Nanobody variants against a thioesterase domain-containing protein

The target is a thioesterase domain-containing protein: MQIRTHLSIQRKWVGQALEVETDHFARASLVTTDAMVVDERGLVHGGFSFGLADYAAMLAVNHPNVVLTSVRVNFVHPVKVGDILLALARVVEKKENKRKVQVEIRVADHAVLEGEFYCVILEKHVFDIVGSSEN

The starting nanobody, numbered sequentially rather than by an antibody scheme: DVQLVESGGGLVQAGGSLRLSCAASGFTSGDLAMYWGRQAPGKGREWVSDISGSGSSTYYASSVKGRFTISRDNAKNTLYLQMNNLKPEDTALYYCVKIYRPSPLEVGSVWGQGTQVTVSS

Co-folded model of the target and the binder:
């Protein structure tokens, strides 16, 4: 498998790729750590589940110019420090340069996050489209 | 050394059944998720079915739901796929994957070589 997107992302925060099939699906995982907890009870901040889900969704499209446009997610179960998050992201809709990616994250025997990630494959880097110098 | 070996593939007529097995050996970590994938000739890989570490939760691709059943026997370190009502489009190399932890902060996967399933019309 060849990863073509998010090459500079920090694996300890968003997880690591386990399987990538370009424009089809991806699997990724994240081990949750003490740096991610919100309290003394070991509750993990939902942003880390979301970060893994988004990373998995972008890997499922696997295009260097993919960008996320919108998301609909449900956090269906809390995550505790030490949990191993396993994400499966599936491209379920393709329309021209637009993609809808369905993501589920599981811990052990239950889901913790379910969501739909809407993204666009741009012709070039987003900064080259919107951020060109106008001096 | 960690290893996965699939078996049970073969040639079968449409409408028939096969049961695949995947024997896992060499693992020292606890039971984590396992899954089946497949790859038809000249095509990309496709996920088929997932099972949780305990075996209590199962998930299926829509193309196989209701026809395939994943199960595991953790005492024998073996994963199974019961395939019923097989169709020509199920023809593929079927491979198993086991999720494991090579270290406390890492998650890895081990892949089997696969077993061929060919469904004739």
């Amino acid at each position: 498998m060849q990863i073509r997107t998010h090459l500079s992302i920090q694996r300890k925060w968003v997880g690591q790729a386990l399987e990538v099939e370009t424009d089809h699906f991806a699997r990724a995982s994240l081990v949750t750590t003490d740096a991610m907890v919100v309290d003394e009870r070991g509750l993990v901040h939902g942003g880390f589940s979301f970060g893994l889900a988004d990373y998995a969704a972008m890997l499922a499209v696997n295009h260097p110019n993919v960008v996320l446009t919108s998301v609909r997610v449900n956090f269906v179960h809390p995550v505790k420090v030490g949990d191993i998050l396993l994400a499966l992201a599936r491209v379920v809709e393709k329309k021209e340069n637009k993609r809808k990616v369905q993501v589920e994250i599981r811990v052990a025997d239950h889901a913790v996050l379910e969501g739909e990630f809407y993204c666009v494959i741009l012709e070039k880097h987003v900064f080259d489209i919107v951020g060109s110098s106008e001096n | 050394d960690v290893q996965l070996v699939e078996s049970g593939g073969g040639l079968v007529q449409a409408g028939g059944s096969l049961r695949l097995s995947c024997a896992a050996s060499g693992f020292t970590s606890g039971d984590l998720a396992m899954y089946w994938g497949r790859q038809a000739p000249g095509k990309g890989r496709e996920w088929v079915s997932d099972i949780s570490g305990s075996g209590s939760s199962t998930y299926y691709a829509s193309s196989v739901k209701g026809r395939f059943t994943i199960s595991r026997d953790n005492a024998k370190n073996t994963l199974y796929l019961q395939m019923n009502n097989l169709k020509p489009e199920d023809t593929a190399l079927y491979y198993c994957v086991k999720i494991y932890r090579p270290s406390p902060l890492e998650v890895g996967s081990v892949w089997g070589q696969g077993t061929q399933v060919t469904v004739s019309s």

All structures and mutational effects described here come from computation, not from experiment.

1. The first candidate carries I99L, and its predicted binding is stronger than that of the starting design. Isoleucine at this CDR3 position only grazes target L18 and L86, whereas leucine packs against both. Moving the branch farther from the backbone probably suits this hydrophobic patch, even though binder W47 loses its contact with target F25 and binder Y59 its hydrogen bond to target R106. This candidate becomes the baseline.

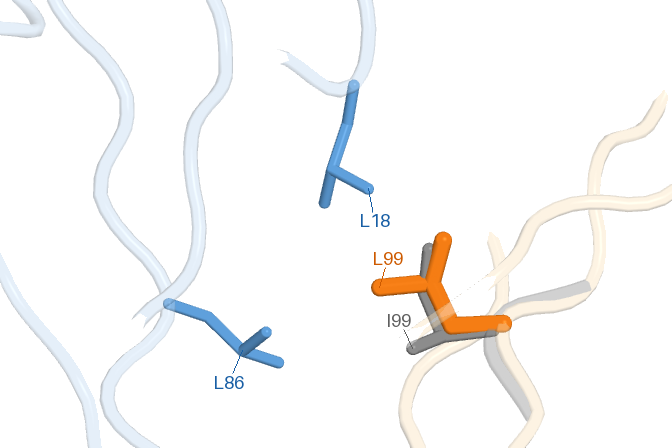
I99L beside target L18 and L86, with the old side chain in gray, the new one in orange and target residues in blue. Here and below, any dashes link polar atoms that lie close in one sampled model; the description keeps to bonds found in a majority of the models.

2. Here Y35W+S56N is examined, and predicted binding is greatly diminished. In CDR1, tryptophan keeps the tyrosine's hydrogen bond to target E19 and its packing against target R27. In CDR2, asparagine gives up the serine's hydrogen bond to target D109, although binder S57 gains one. Binder V107 also loses its packing against target L18. The larger ring may shift the interface, but neither mutation can be blamed alone.

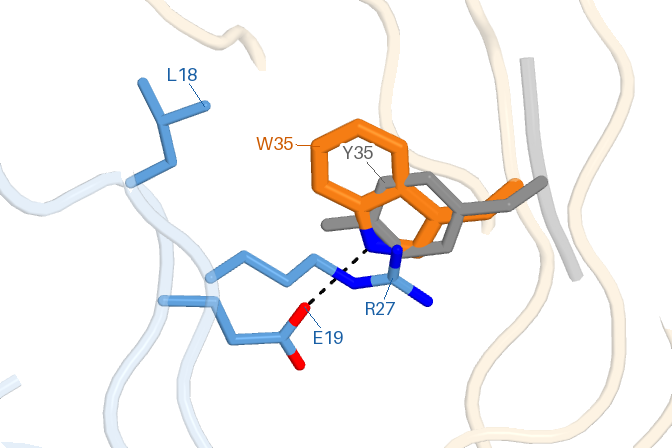
Y35W with target L18, E19 and R27.

3. The binder bearing S56R is predicted to engage the target more tightly than the baseline does. The serine's hydrogen bond to target D109 gives way to packing and a salt bridge. Binder S57 gains a hydrogen bond to the same aspartate, while binder S52 stops packing against it. A longer side chain may seat CDR2 better on this target loop, so the charge need not be the cause. S56R joins I99L in the baseline.

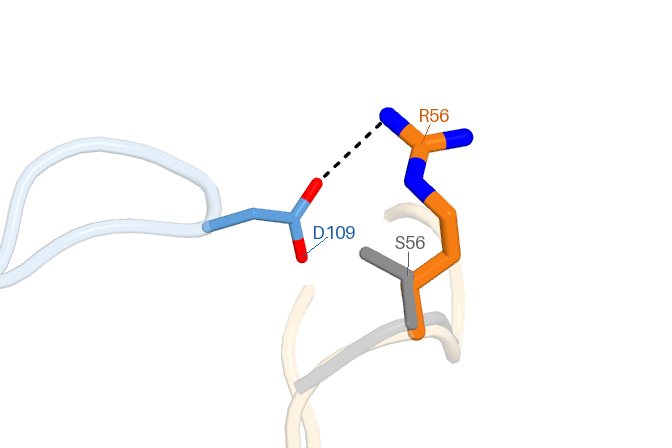
S56R with target D109.

4. The V107A variant is assessed next, and its computed binding is far weaker than the baseline's. This CDR3 valine packs against target L18 and S29 while its backbone hydrogen-bonds to target Q16. The variant cannot be placed reliably on the target, so its contacts are unknown. Alanine is plausibly too small to fill the space and steady the loop.

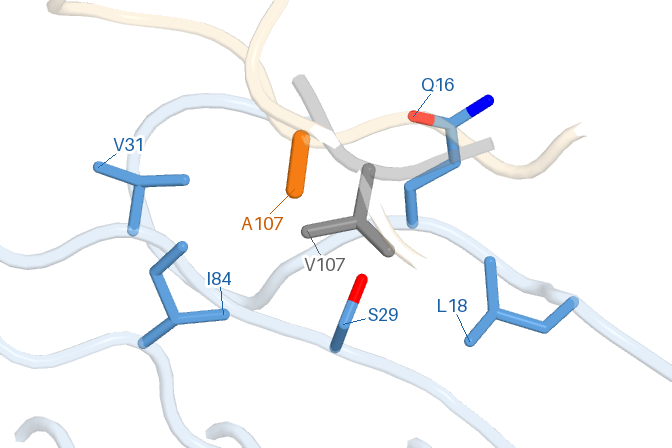
V107A among target Q16, L18, S29, V31 and I84.

5. With L105S+V107D, both in CDR3, modelled binding drops sharply. In the baseline, binder L105 only brushes target Q16, V31 and T33, while binder V107 rests against target L18 and S29. No dependable arrangement emerges for the new complex. Burying a carboxylate beside a leucine is likely to be costly, though a contribution from L105S cannot be excluded.

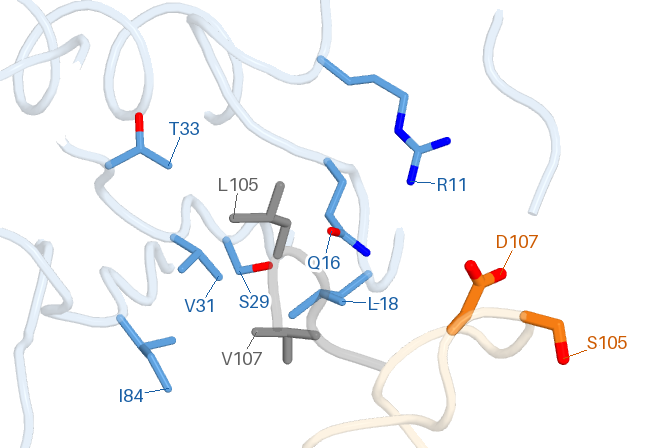
L105S+V107D laid onto the baseline pose, near target Q16, L18, S29, V31 and T33.

6. The candidate bearing S109G is expected to hold the target much less tightly than the baseline does. Serine and glycine alike make only marginal contact with target L18 from this CDR3 position. Nearby, binder V107 loses its backbone hydrogen bond to target Q16, although binder W111 gains packing against target L18. Glycine's flexibility may loosen the loop, which is one way a residue can matter while hardly meeting the target.

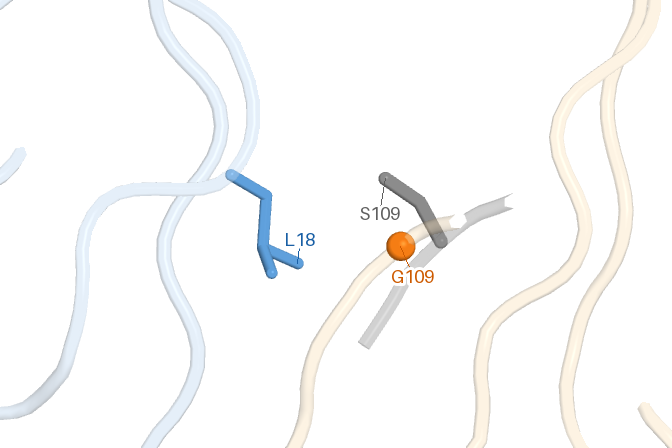
S109G with target L18.

7. The L32Y variant comes next, and its predicted binding falls far below the baseline's. The CDR1 leucine lightly touches target I84 in the baseline, and the variant's position on the target is uncertain. There may be too little room for a rigid aromatic ring, but so light a contact does not explain the size of the loss.

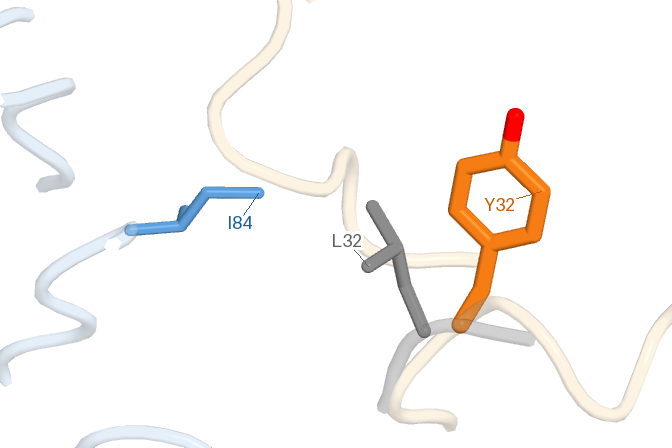
L32Y laid onto the baseline pose, beside target I84.

8. Here the mutations are Y35Q+L99N, and computed binding is much reduced. They remove the tyrosine that hydrogen-bonds to target E19 and lies against target R27, along with the leucine that covers target L18 and L86. No trustworthy pose shows what the amides do instead. Both mutations trade nonpolar surface for polar groups, so either or both could be responsible.

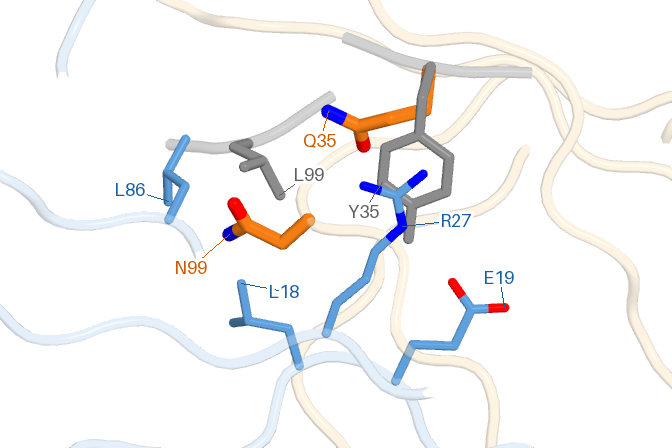
Y35Q+L99N laid onto the baseline pose, with target L18, E19, R27 and L86.

9. The binder bearing R56L is predicted to engage the target about as tightly as the baseline does. Arginine packs against target D109 and forms a salt bridge with it, whereas leucine scarcely reaches it. The contacts do not explain the tie, which suggests that this salt bridge is dispensable. The baseline keeps R56.

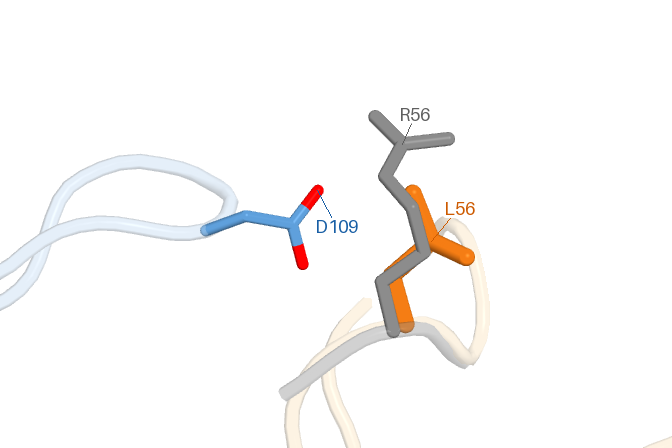
R56L with target D109.

10. For the S109F variant, modelled binding is far weaker than the baseline's. The serine only skims target L18, and with phenylalanine the complex has no reliable geometry. Since glycine also fares badly here, the position may need a side chain small enough to fit that still restrains the backbone.

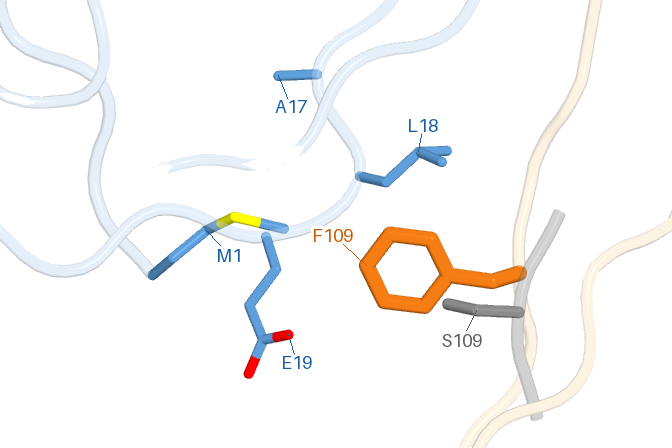
S109F with target M1, A17, L18 and E19.

11. Here Y59W+L99F is examined, and predicted binding is essentially unaffected. Tryptophan in CDR2 packs against target R106 as tyrosine does, and phenylalanine takes over the leucine's contacts with target L18 and L86. Binder framework residue R45 gains packing against target F25. Both sites seem to accept a larger side chain, although opposing effects could be cancelling. The baseline is unchanged.

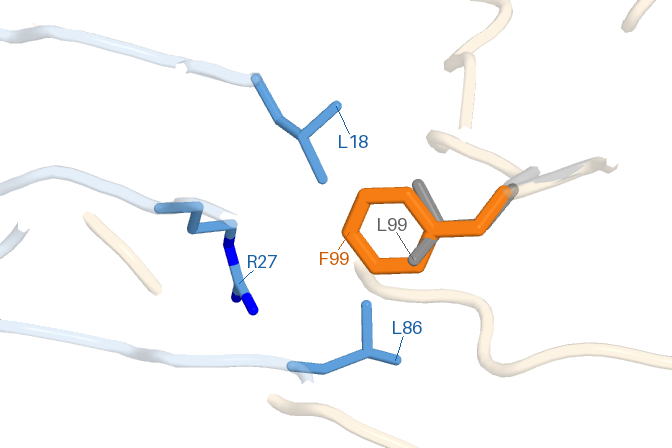
L99F with target L18, R27 and L86.

12. The candidate bearing S52G+S57N is expected to bind far less tightly than the baseline. Glycine loses the serine's hydrogen bond to target D109 and merely grazes target A108. Asparagine still packs against target D109 and bonds to its backbone, but lacks the other hydrogen bonds of binder S57. Binder R56 also loses its packing and salt bridge there. Together, the mutations appear to unravel the CDR2 network around this aspartate.

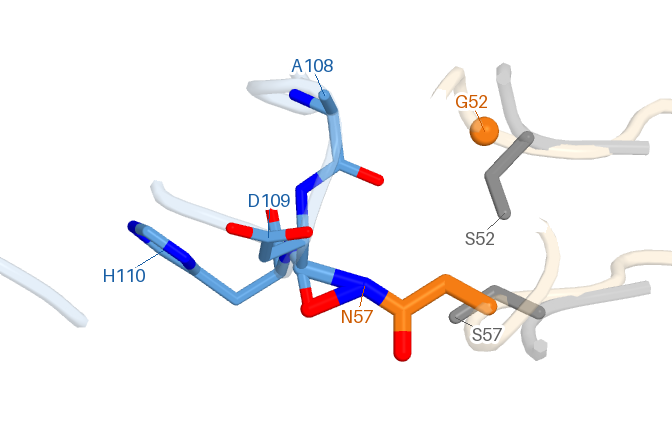
S52G+S57N with target A108, D109 and H110.

13. The S52K+V107S variant is assessed here, and its computed binding is much weaker than the baseline's. Lysine replaces a compact hydrogen-bond partner of target D109, and serine replaces the valine lying against target L18 and S29. The new contacts cannot be assigned with confidence. The result fits a need for nonpolar bulk at binder position 107, though the long lysine may also crowd CDR2.

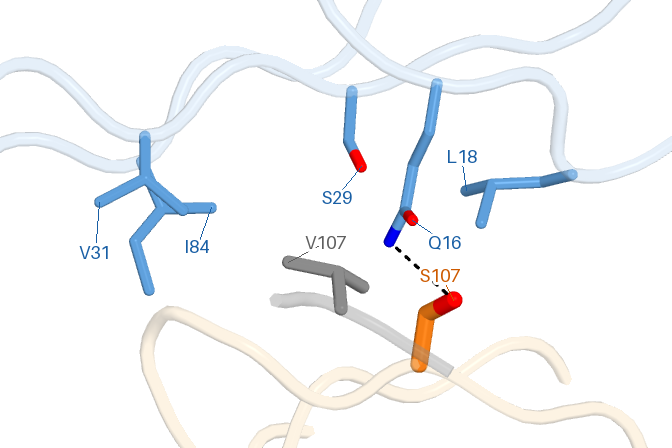
V107S among target Q16, L18, S29, V31 and I84.

14. With Y35D, predicted binding is severely diminished. The tyrosine hydrogen-bonds to target E19 and packs against target R27, while the variant yields no convincing bound structure. Aspartate lacks the ring and the reach, and it brings negative charge toward target E19. Any of these could account for the loss.

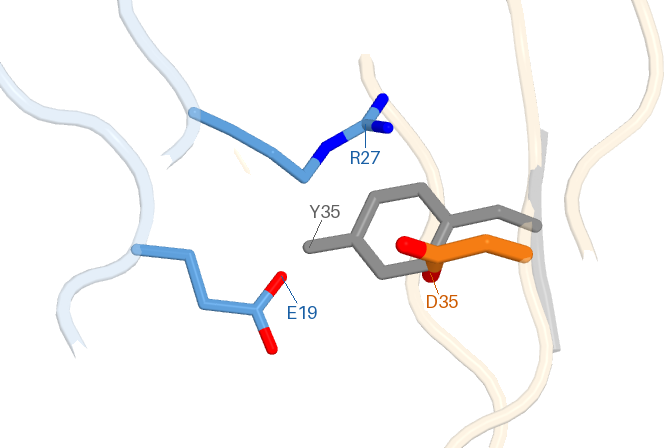
Y35D with target E19 and R27.

15. The binder bearing Y59W+L105T is predicted to engage the target more tightly than the baseline does. Tryptophan preserves the packing against target R106, and binder R45 again gains contact with target F25. Where leucine brushes target Q16, V31 and T33, threonine brushes only V31. These modest changes do not clearly explain the gain, and neither mutation is tested alone. Both enter the baseline.

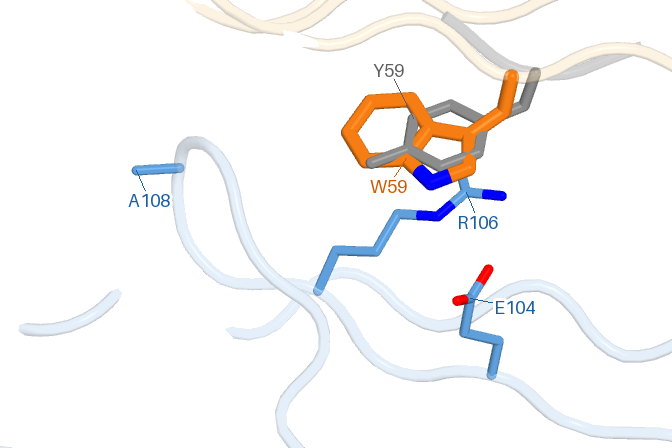
Y59W with target E104, R106 and A108.

16. For the Y35D+D50Y variant, modelled binding is far weaker than the baseline's. Binder D35 forms a salt bridge with target R27, but the tyrosine's hydrogen bond to target E19 is gone. In CDR2, D50Y exchanges salt bridges with target R27 and R106 for packing against R106. Binder R45 and S57 also lose backbone hydrogen bonds to target H24 and D109, respectively. The acid and the ring apparently cannot trade places, and the pair is not kept.

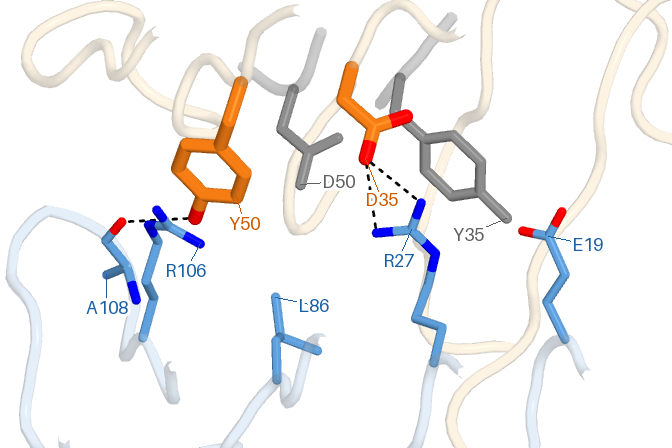
Y35D+D50Y with target E19, R27, L86, R106 and A108.

The best design overall is candidate 15, which carries S56R+Y59W+I99L+L105T and is predicted to bind far more strongly than the starting nanobody. Its sequence is: DVQLVESGGGLVQAGGSLRLSCAASGFTSGDLAMYWGRQAPGKGREWVSDISGSGRSTWYASSVKGRFTISRDNAKNTLYLQMNNLKPEDTALYYCVKLYRPSPTEVGSVWGQGTQVTVSS

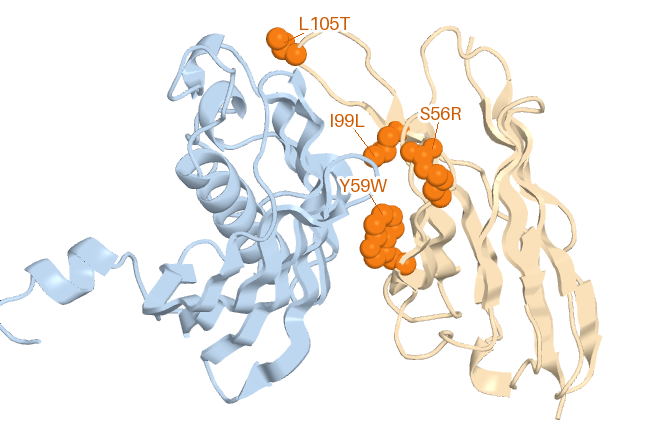
The whole final complex, with the target in pale blue, the binder in pale orange and side chains that differ from the start as orange spheres.

Against this target, the predictions favor hydrophobic CDR3 side chains on the strand surface around target L18, S29 and L86. That means valine at binder position 107 and leucine at 99, where phenylalanine is tolerated alongside Y59W. For the charged part of the surface, they favor binder Y35 against target E19 and R27, and binder D50 paired with target R27 and R106, with an aromatic residue at binder position 59 lying against the latter. Around target D109, they favor keeping the small hydrogen-bonding serines at binder positions 52 and 57, while position 56 does about equally well with arginine or leucine. Binder framework residues R45, W47, Y95 and W111 also contribute modelled contacts, but no candidate tests alternatives to them.

The predictions argue against shrinking binder V107, putting polar groups on the hydrophobic patch, replacing binder Y35 with a short acid, or disturbing the CDR2 hydrogen bonds. Light contact is no guarantee that a position is free to change: binder position 105 accepts threonine alongside Y59W, but position 32 favors leucine over tyrosine, and position 109 favors serine over both glycine and phenylalanine.